# A nanobody against RNA polymerase subunit Rpo5

The target is Rpo5, a small subunit of DNA-directed RNA polymerase. The site combines a helix-and-loop patch with a neighboring pair of strands and their connecting loop.

Target sequence: MTRLDISRHVLVSTHILLTKEEAEKVMKELGVTPDDLPKITTRDPMVKYLKAKRGDLIKLVRNSPTAGQSVSYRVVV

Starting nanobody: QVQLVETGGGLVQPGGSLRLSCTASGFDGDIEFMTWYRQAPGKQRELVAVILSRNDKTNYTDSVRGRFTISRDNTKNMVYLQMNSLKPEDTAVYYCNVNGHSSWGQGTQVTVSS

Modelled complex:
């Protein structure tokens, strides 16, 4: 069965499912709880692709050839 | 092209105050969090303060908590750092950043000396 690489359909963004330890470190550094962060639902193709569960933290790395690299975070709900 | 421009640094006596400003331009997408870092001579760049765009929640490294205040202007993509009760150990080049971006500005020098 051929799987689509859904990450290519998010254009210049790479989605990374963080471990519990990585997520705790990020939230401690930012001084936030999950309620403070933007949400992404389990219906999202990238959440399904990553097999992420409710409560997981996803790191989005936006890569722009002209603008460089930046980071966003989403909590799965 | 992303550009980060820091201003407001200078020479100040211990106990003094400075207000740093940062303008950010050239971003693709929304700014979600803004940060100040500093780098003292011979040390690694360290996080100083963060502010979230969504709800203006802030956090600070312990050594500046209660003395420094990060804030932002929602309409101008600007971030500020109000630094009060400055100490010699606050001497560093200060850099702003947005969304953990890979590009950095030149920074602004803060020197606290009698």

Every structure and outcome here comes from computational prediction, and none has been measured in an experiment. Numbering is sequential along each chain and follows no antibody scheme. Each trial makes swaps in the baseline, the best nanobody so far.

## CDR2 and the flanking loops

Trial 1 is V50Y, at a CDR2 valine that rests on the target's Leu30. Computed binding goes down sharply. The variant has no reliable pose, but a plausible reading is that a rigid ring cannot fit where valine sat.

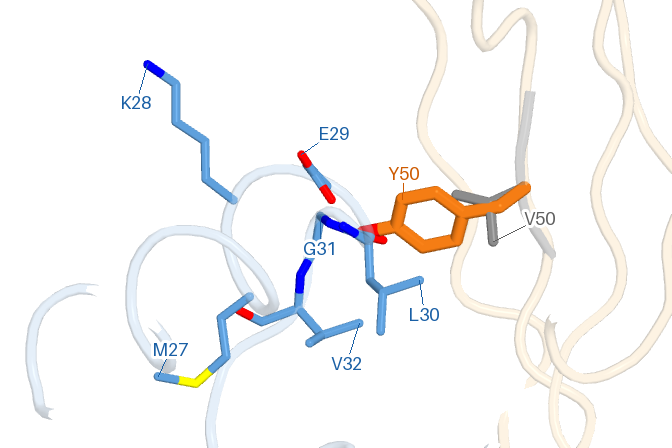
V50Y laid onto the baseline pose near target Leu30 and Gly31, with the old side chain gray, the new one orange and target residues blue. Here and below, any dashes link polar atoms that lie close in one sampled model; only those that persist from model to model count as bonds in the text.

Trial 2 is L52F+R54E+G100W. In CDR2, Leu52 lies against target Val32, and Arg54 hydrogen-bonds to the target's Leu37 backbone, near the like charge of Lys39. Gly100 in CDR3 grazes target Gln69 and Val71. The predicted loss is large. With no dependable pose, added bulk and charge reversal cannot be told apart as causes.

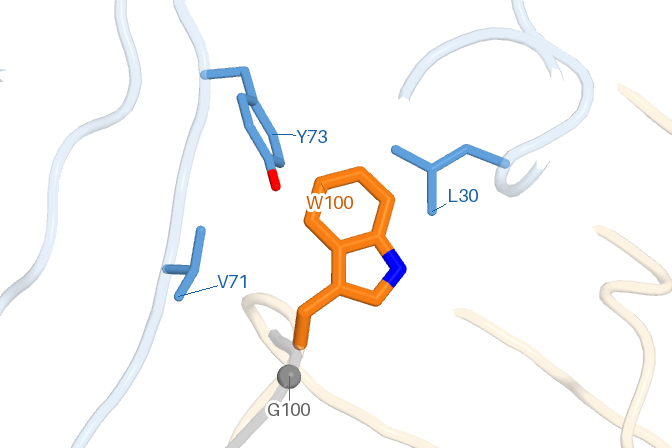
G100W with target Leu30, Val71 and Tyr73.

Trial 3, D28Y+N55F+H101Y, replaces a hydrogen-bonding residue in each CDR. Asp28 bonds to target Ser64, Asn55 to target Asp36, and His101 to the target's Ala67 backbone while lying along residues 68 to 70. The set is predicted to be deleterious. Tyr28 only brushes the target, Phe55 finds no lasting partner, and Tyr101 rests on target Gln69 and Ser70. The rings probably return too little for the bonds surrendered.

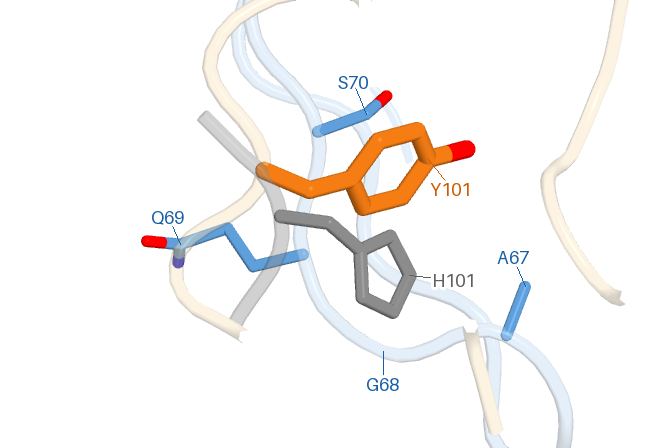
H101Y beside target Ala67, Gly68, Gln69 and Ser70.

Trial 4 is L52F+N59R, enlarging the leucine on target Val32 and the CDR2 asparagine on target Leu30 and Gly31. The modelled interaction gets much weaker. No trustworthy pose emerges, so crowding is only a guess.

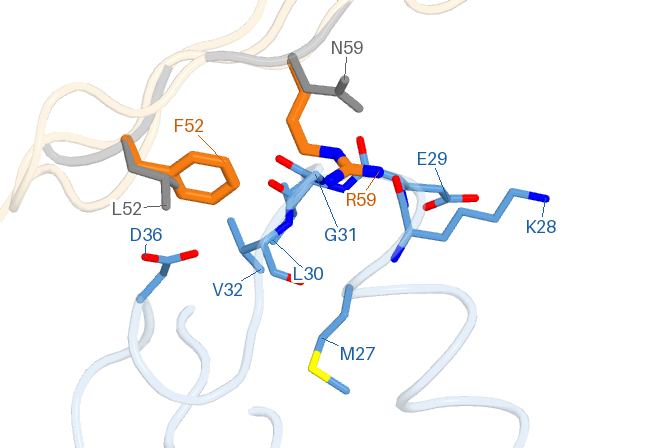
N59R+L52F laid onto the baseline pose near target Leu30, Gly31, Val32 and Asp36.

## CDR1, CDR3 and their surroundings

Trial 5 is F27Y+D28F in CDR1, where Phe27 has no consistent contact and Asp28 bonds to target Ser64. The result is a large predicted gain, and the pair enters the baseline. The pose shifts: Tyr27 lies on target Ser70 and hydrogen-bonds to the Val71 backbone, while Phe28 spreads over the target's Leu11, Arg62, Ser64 and residues 67 to 70. Framework Gln1 and Tyr37 gain bonds to the backbone of target Ala67 and Glu29, respectively, and CDR2 rearranges. A hydroxyl that reaches a strand and a ring that covers a broad surface could both contribute.

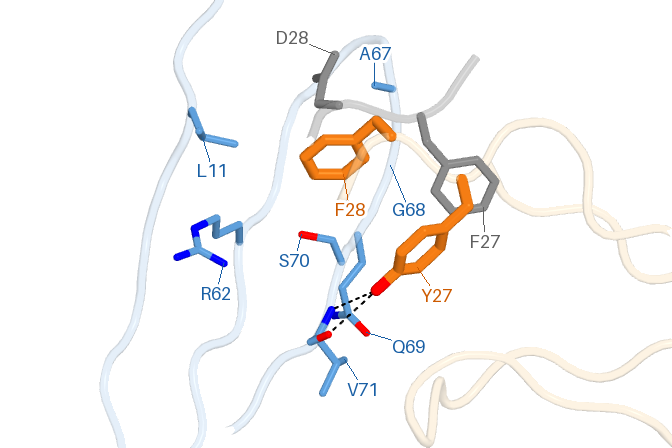
D28F+F27Y with target Leu11, Arg62 and Ala67 through Val71.

Trial 6 is F28M+F33M+L52A. Phe28 holds that broad patch, Phe33 in CDR1 contacts target Leu30 and Leu37, and Leu52 now rests on target Asp36. Computed binding goes down. Met28 just reaches target Ser70, Met33 keeps only Leu30, and Ala52 stays on Asp36. Tyr27 also loses its hydrogen bond. Flexible chains may be poor stand-ins for the two rings, although no single swap is isolated.

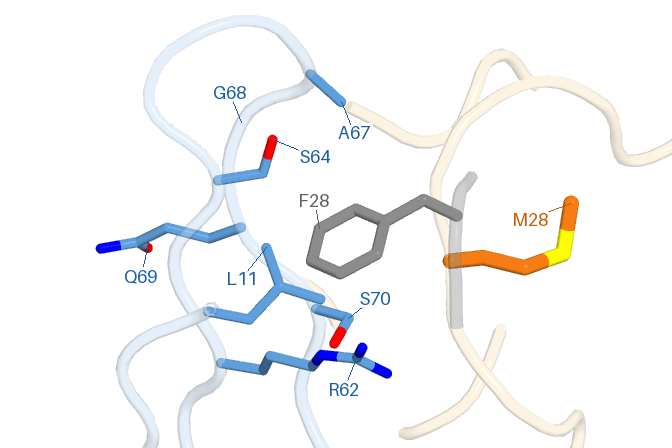
F28M with target Leu11, Arg62, Ser64 and Ala67 through Ser70.

Trial 7 is F33I+R54F+N59L. Phe33 sits on the two target leucines, Arg54 skims target Asp35 and Asp36, and Asn59 now bonds to the target's Gly31 backbone. The combination is predicted to be strongly deleterious. Leucine cannot supply that bond, but without a credible pose the cause stays open.

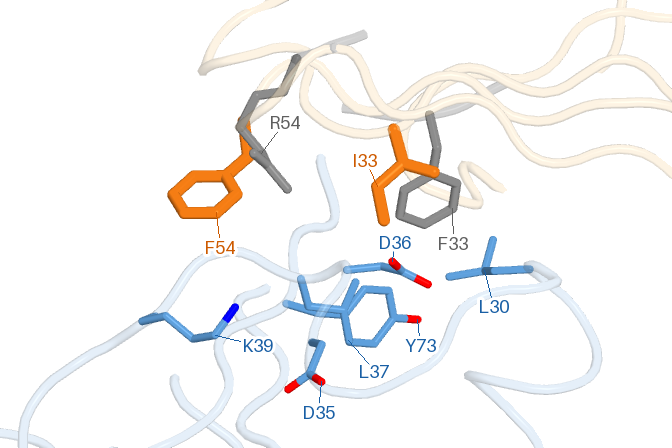
F33I+R54F near target Leu30, Asp35, Asp36, Leu37 and Tyr73.

Trial 8, H101V, replaces a histidine that now lies on target Gln69 and bonds to its backbone. The modelled interaction gets weaker. Val101 still touches Gln69 but cannot make the bond, and binder Gln1 loses its link to target Ala67. Valine seems to offer too little in exchange in this setting.

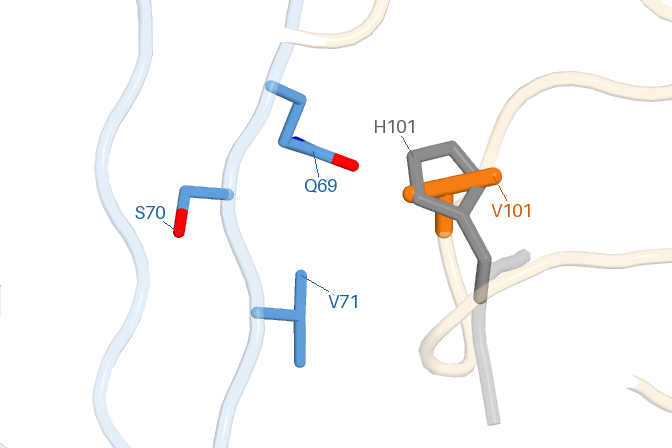
H101V beside target Gln69, Ser70 and Val71.

## The end of the target helix

Trial 9 is V50T, at a valine that has been resting on target Gly31 since the shift. It is predicted to be beneficial and is carried forward. Thr50 keeps that contact and adds a hydrogen bond to the target's Leu30 backbone. Backbone carbonyls at a helix end often lack partners, and threonine probably supplies one while keeping nearly the shape of valine.

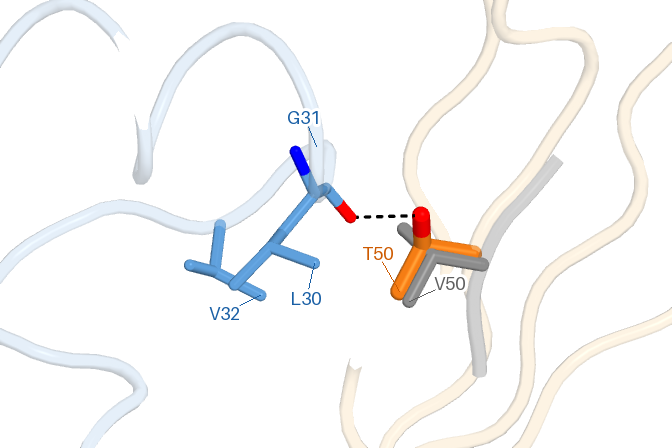
V50T with target Leu30, Gly31 and Val32.

Trial 10, T50R, replaces that threonine, with its bond to target Leu30 and contact with Gly31. This is a predicted loss. Arg50 bonds to the target's Gly31 backbone, touches Val32 and forms a salt bridge with Asp36, but binder Lys57 stops packing against Asp36 and binder Gln1 loses its bond. The long side chain may disturb more than its new contacts repay.

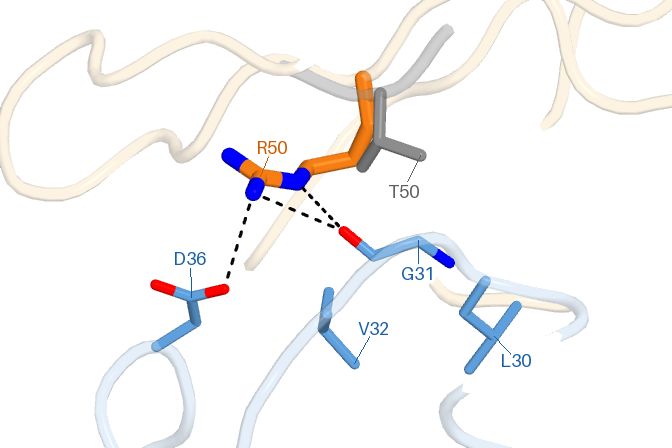
T50R with target Leu30, Gly31, Val32 and Asp36.

## The target strands and both sides of the site

Trial 11 is G29L, at a CDR1 glycine in faint contact with target Ser70. Computed binding goes down. Leu29 reaches target Arg62 and Ser70, so the contacts do not explain the result; perhaps the loop needs glycine's backbone freedom.

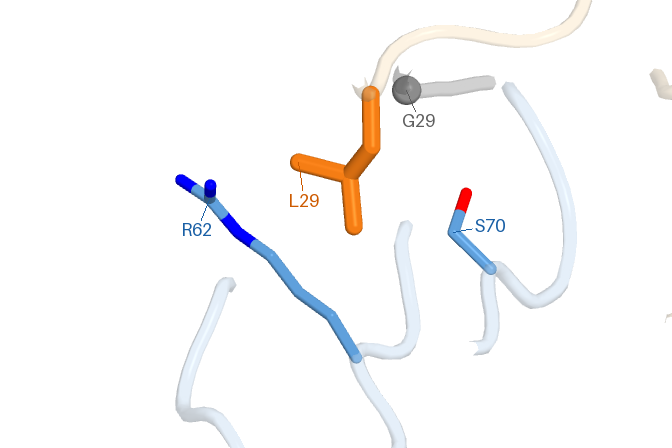
G29L beside target Arg62 and Ser70.

Trial 12, Y27L, removes the tyrosine that lies on target Ser70 and bonds to the Val71 backbone. The swap is predicted to be deleterious. Leu27 makes no persistent contact, just as the original phenylalanine made none. This suggests that the position needs tyrosine's reach and hydroxyl, beyond simple hydrophobicity.

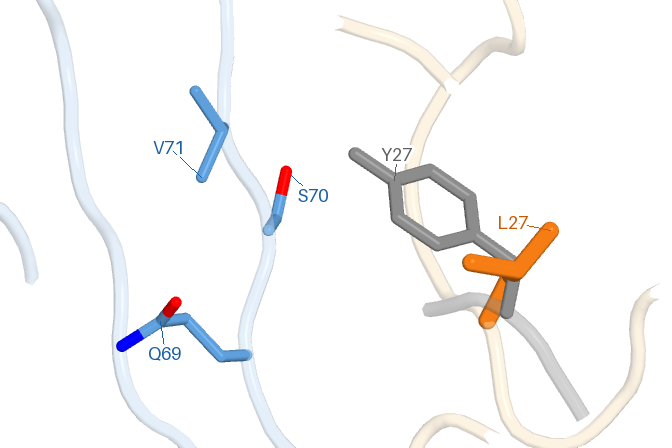
Y27L near target Gln69, Ser70 and Val71.

Trial 13 is L52I+H101L+S102D. Leu52 rests on target Asp36, His101 bonds to and lies on target Gln69, and Ser102 is at the fringe of that glutamine. The modelled interaction gets stronger, and all three swaps join the baseline. Ile52 stays on Asp36, Leu101 covers Gln69 and Ser70, and Asp102 has no stable partner. Binder Phe33 also gains target Val32, and binder Arg54 bonds to the target's Asp35 backbone. Better packing on both sides may outweigh the lost histidine bond, though the credit cannot be divided.

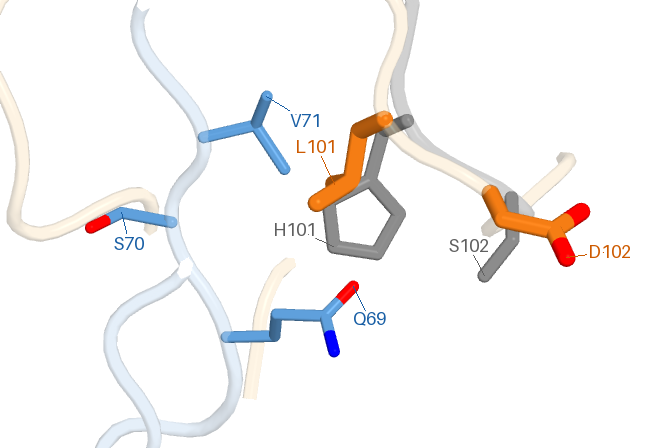
H101L+S102D with target Gln69, Ser70 and Val71.

Trial 14 is G26A+Y27R+N59D. Gly26 brushes target Ala67, while Tyr27 and Asn59 bond to the backbone of target Val71 and Gly31. Computed binding falls steeply, and no pose is convincing. Both bonds may be at stake, since arginine lacks tyrosine's geometry and aspartate cannot donate to a carbonyl.

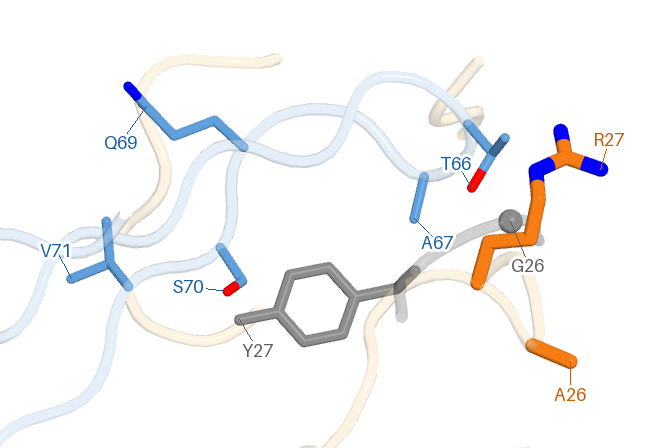
Y27R+G26A near target Thr66, Ala67, Gln69, Ser70 and Val71.

Trial 15 is F28Y+T50R+N59R. Phe28 covers the target's Leu11, Arg62 and residues 67 to 70, while Thr50 and Asn59 bond to the backbone of target Leu30 and Gly31. A large loss is predicted. Tyr28 retains only target Ala67 and a backbone-mediated bond to Ser70. Both arginines bond to target Gly31, and Arg50 pairs with Asp36, but binder Phe33, Leu47 and Lys57 each lose a packing contact. Crowding at the helix end is plausible, and T50R was already unfavorable alone.

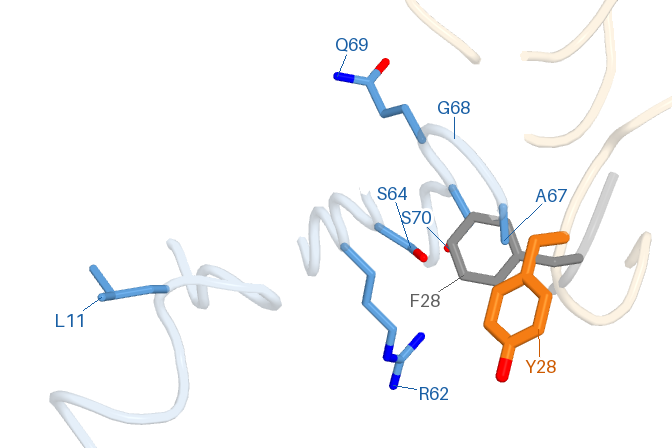
F28Y with target Leu11, Arg62, Ser64 and Ala67 through Ser70.

Trial 16 tests G100W alone, at a glycine now just within reach of target Leu30. The modelled interaction gets far weaker. Trp100 contacts the target's Val26, Leu30 and Tyr73 and hydrogen-bonds to Glu29, while binder Thr50 slips off target Gly31. These contacts hardly account for such a drop. The ring may wedge the partners apart or strain CDR3, which would also fit trial 2.

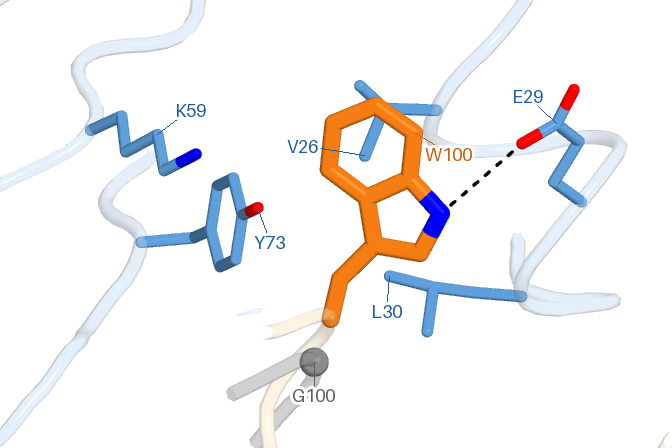
G100W among target Val26, Glu29, Leu30, Lys59 and Tyr73.

Trial 17 is T50I, again at the threonine that bonds to target Leu30 and touches Gly31. It is predicted to be strongly deleterious. Ile50 only skims target residues 30 to 32, and binder Phe33 loses target Val32. Taken with valine, tyrosine and arginine, this suggests that the position wants both small size and a hydrogen-bond donor.

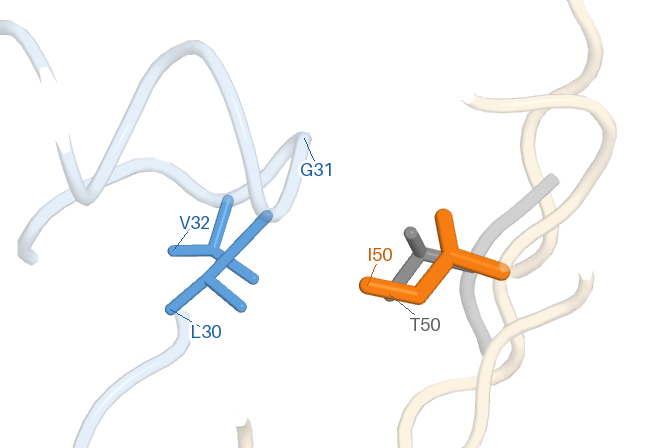
T50I beside target Leu30, Gly31 and Val32.

Trial 18, F28V+L101V, shrinks the ring on the target's Leu11, Arg62 and residues 67 to 70, along with the leucine on target Gln69 and Ser70. The pair is predicted to be neutral, and the baseline stands. Val28 touches only target Ala67, but Val101 and binder Asn99 now pack against target Val71, and binder Asp102 gains a backbone-mediated bond to target Gln69. CDR3 may be compensating, so neither Phe28 nor Leu101 looks indispensable.

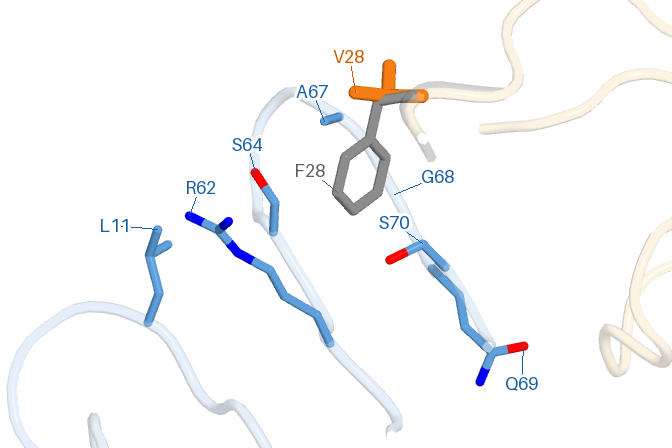
F28V with target Leu11, Arg62, Ser64 and Ala67 through Ser70.

## What Rpo5 wants from a binder

The best design is the trial 13 baseline, carrying F27Y+D28F+V50T+L52I+H101L+S102D. Its predicted binding is far stronger than that of the starting nanobody, and its interface is modelled with confidence.

Final nanobody: QVQLVETGGGLVQPGGSLRLSCTASGYFGDIEFMTWYRQAPGKQRELVATIISRNDKTNYTDSVRGRFTISRDNTKNMVYLQMNSLKPEDTAVYYCNVNGLDSWGQGTQVTVSS

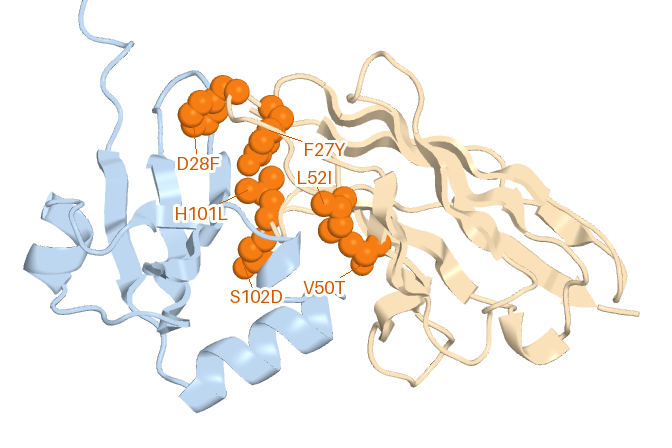
The whole final complex, with the target pale blue, the binder pale orange and side chains that differ from the start as orange spheres.

The predictions favor hydrogen bonds to exposed target backbone on both sides of the site. The best-supported choices are binder Tyr27, reaching target Val71, and the small, polar Thr50, reaching target Leu30. Binder Asn59 and Asn99 make similar bonds to target Gly31 and Val71, though neither is tested alone.

Around these bonds, the favored design has hydrophobic packing: binder Phe33 on the target's Leu30, Val32, Leu37 and Tyr73, and binder Phe28 and Leu101 along the target's loop and strand at 67 to 70, where a pair of valines does about as well. It also retains salt bridges from binder Glu32 to target Arg74 and from binder Lys57 to target Asp36.

The predictions argue against bulky side chains at binder position 50, a plain hydrophobe at 27, and large replacements for the binder's Gly29 and Gly100. Extra contacts, even a new salt bridge, can accompany weaker computed binding, so a swap should be judged by how well the whole interface accommodates it.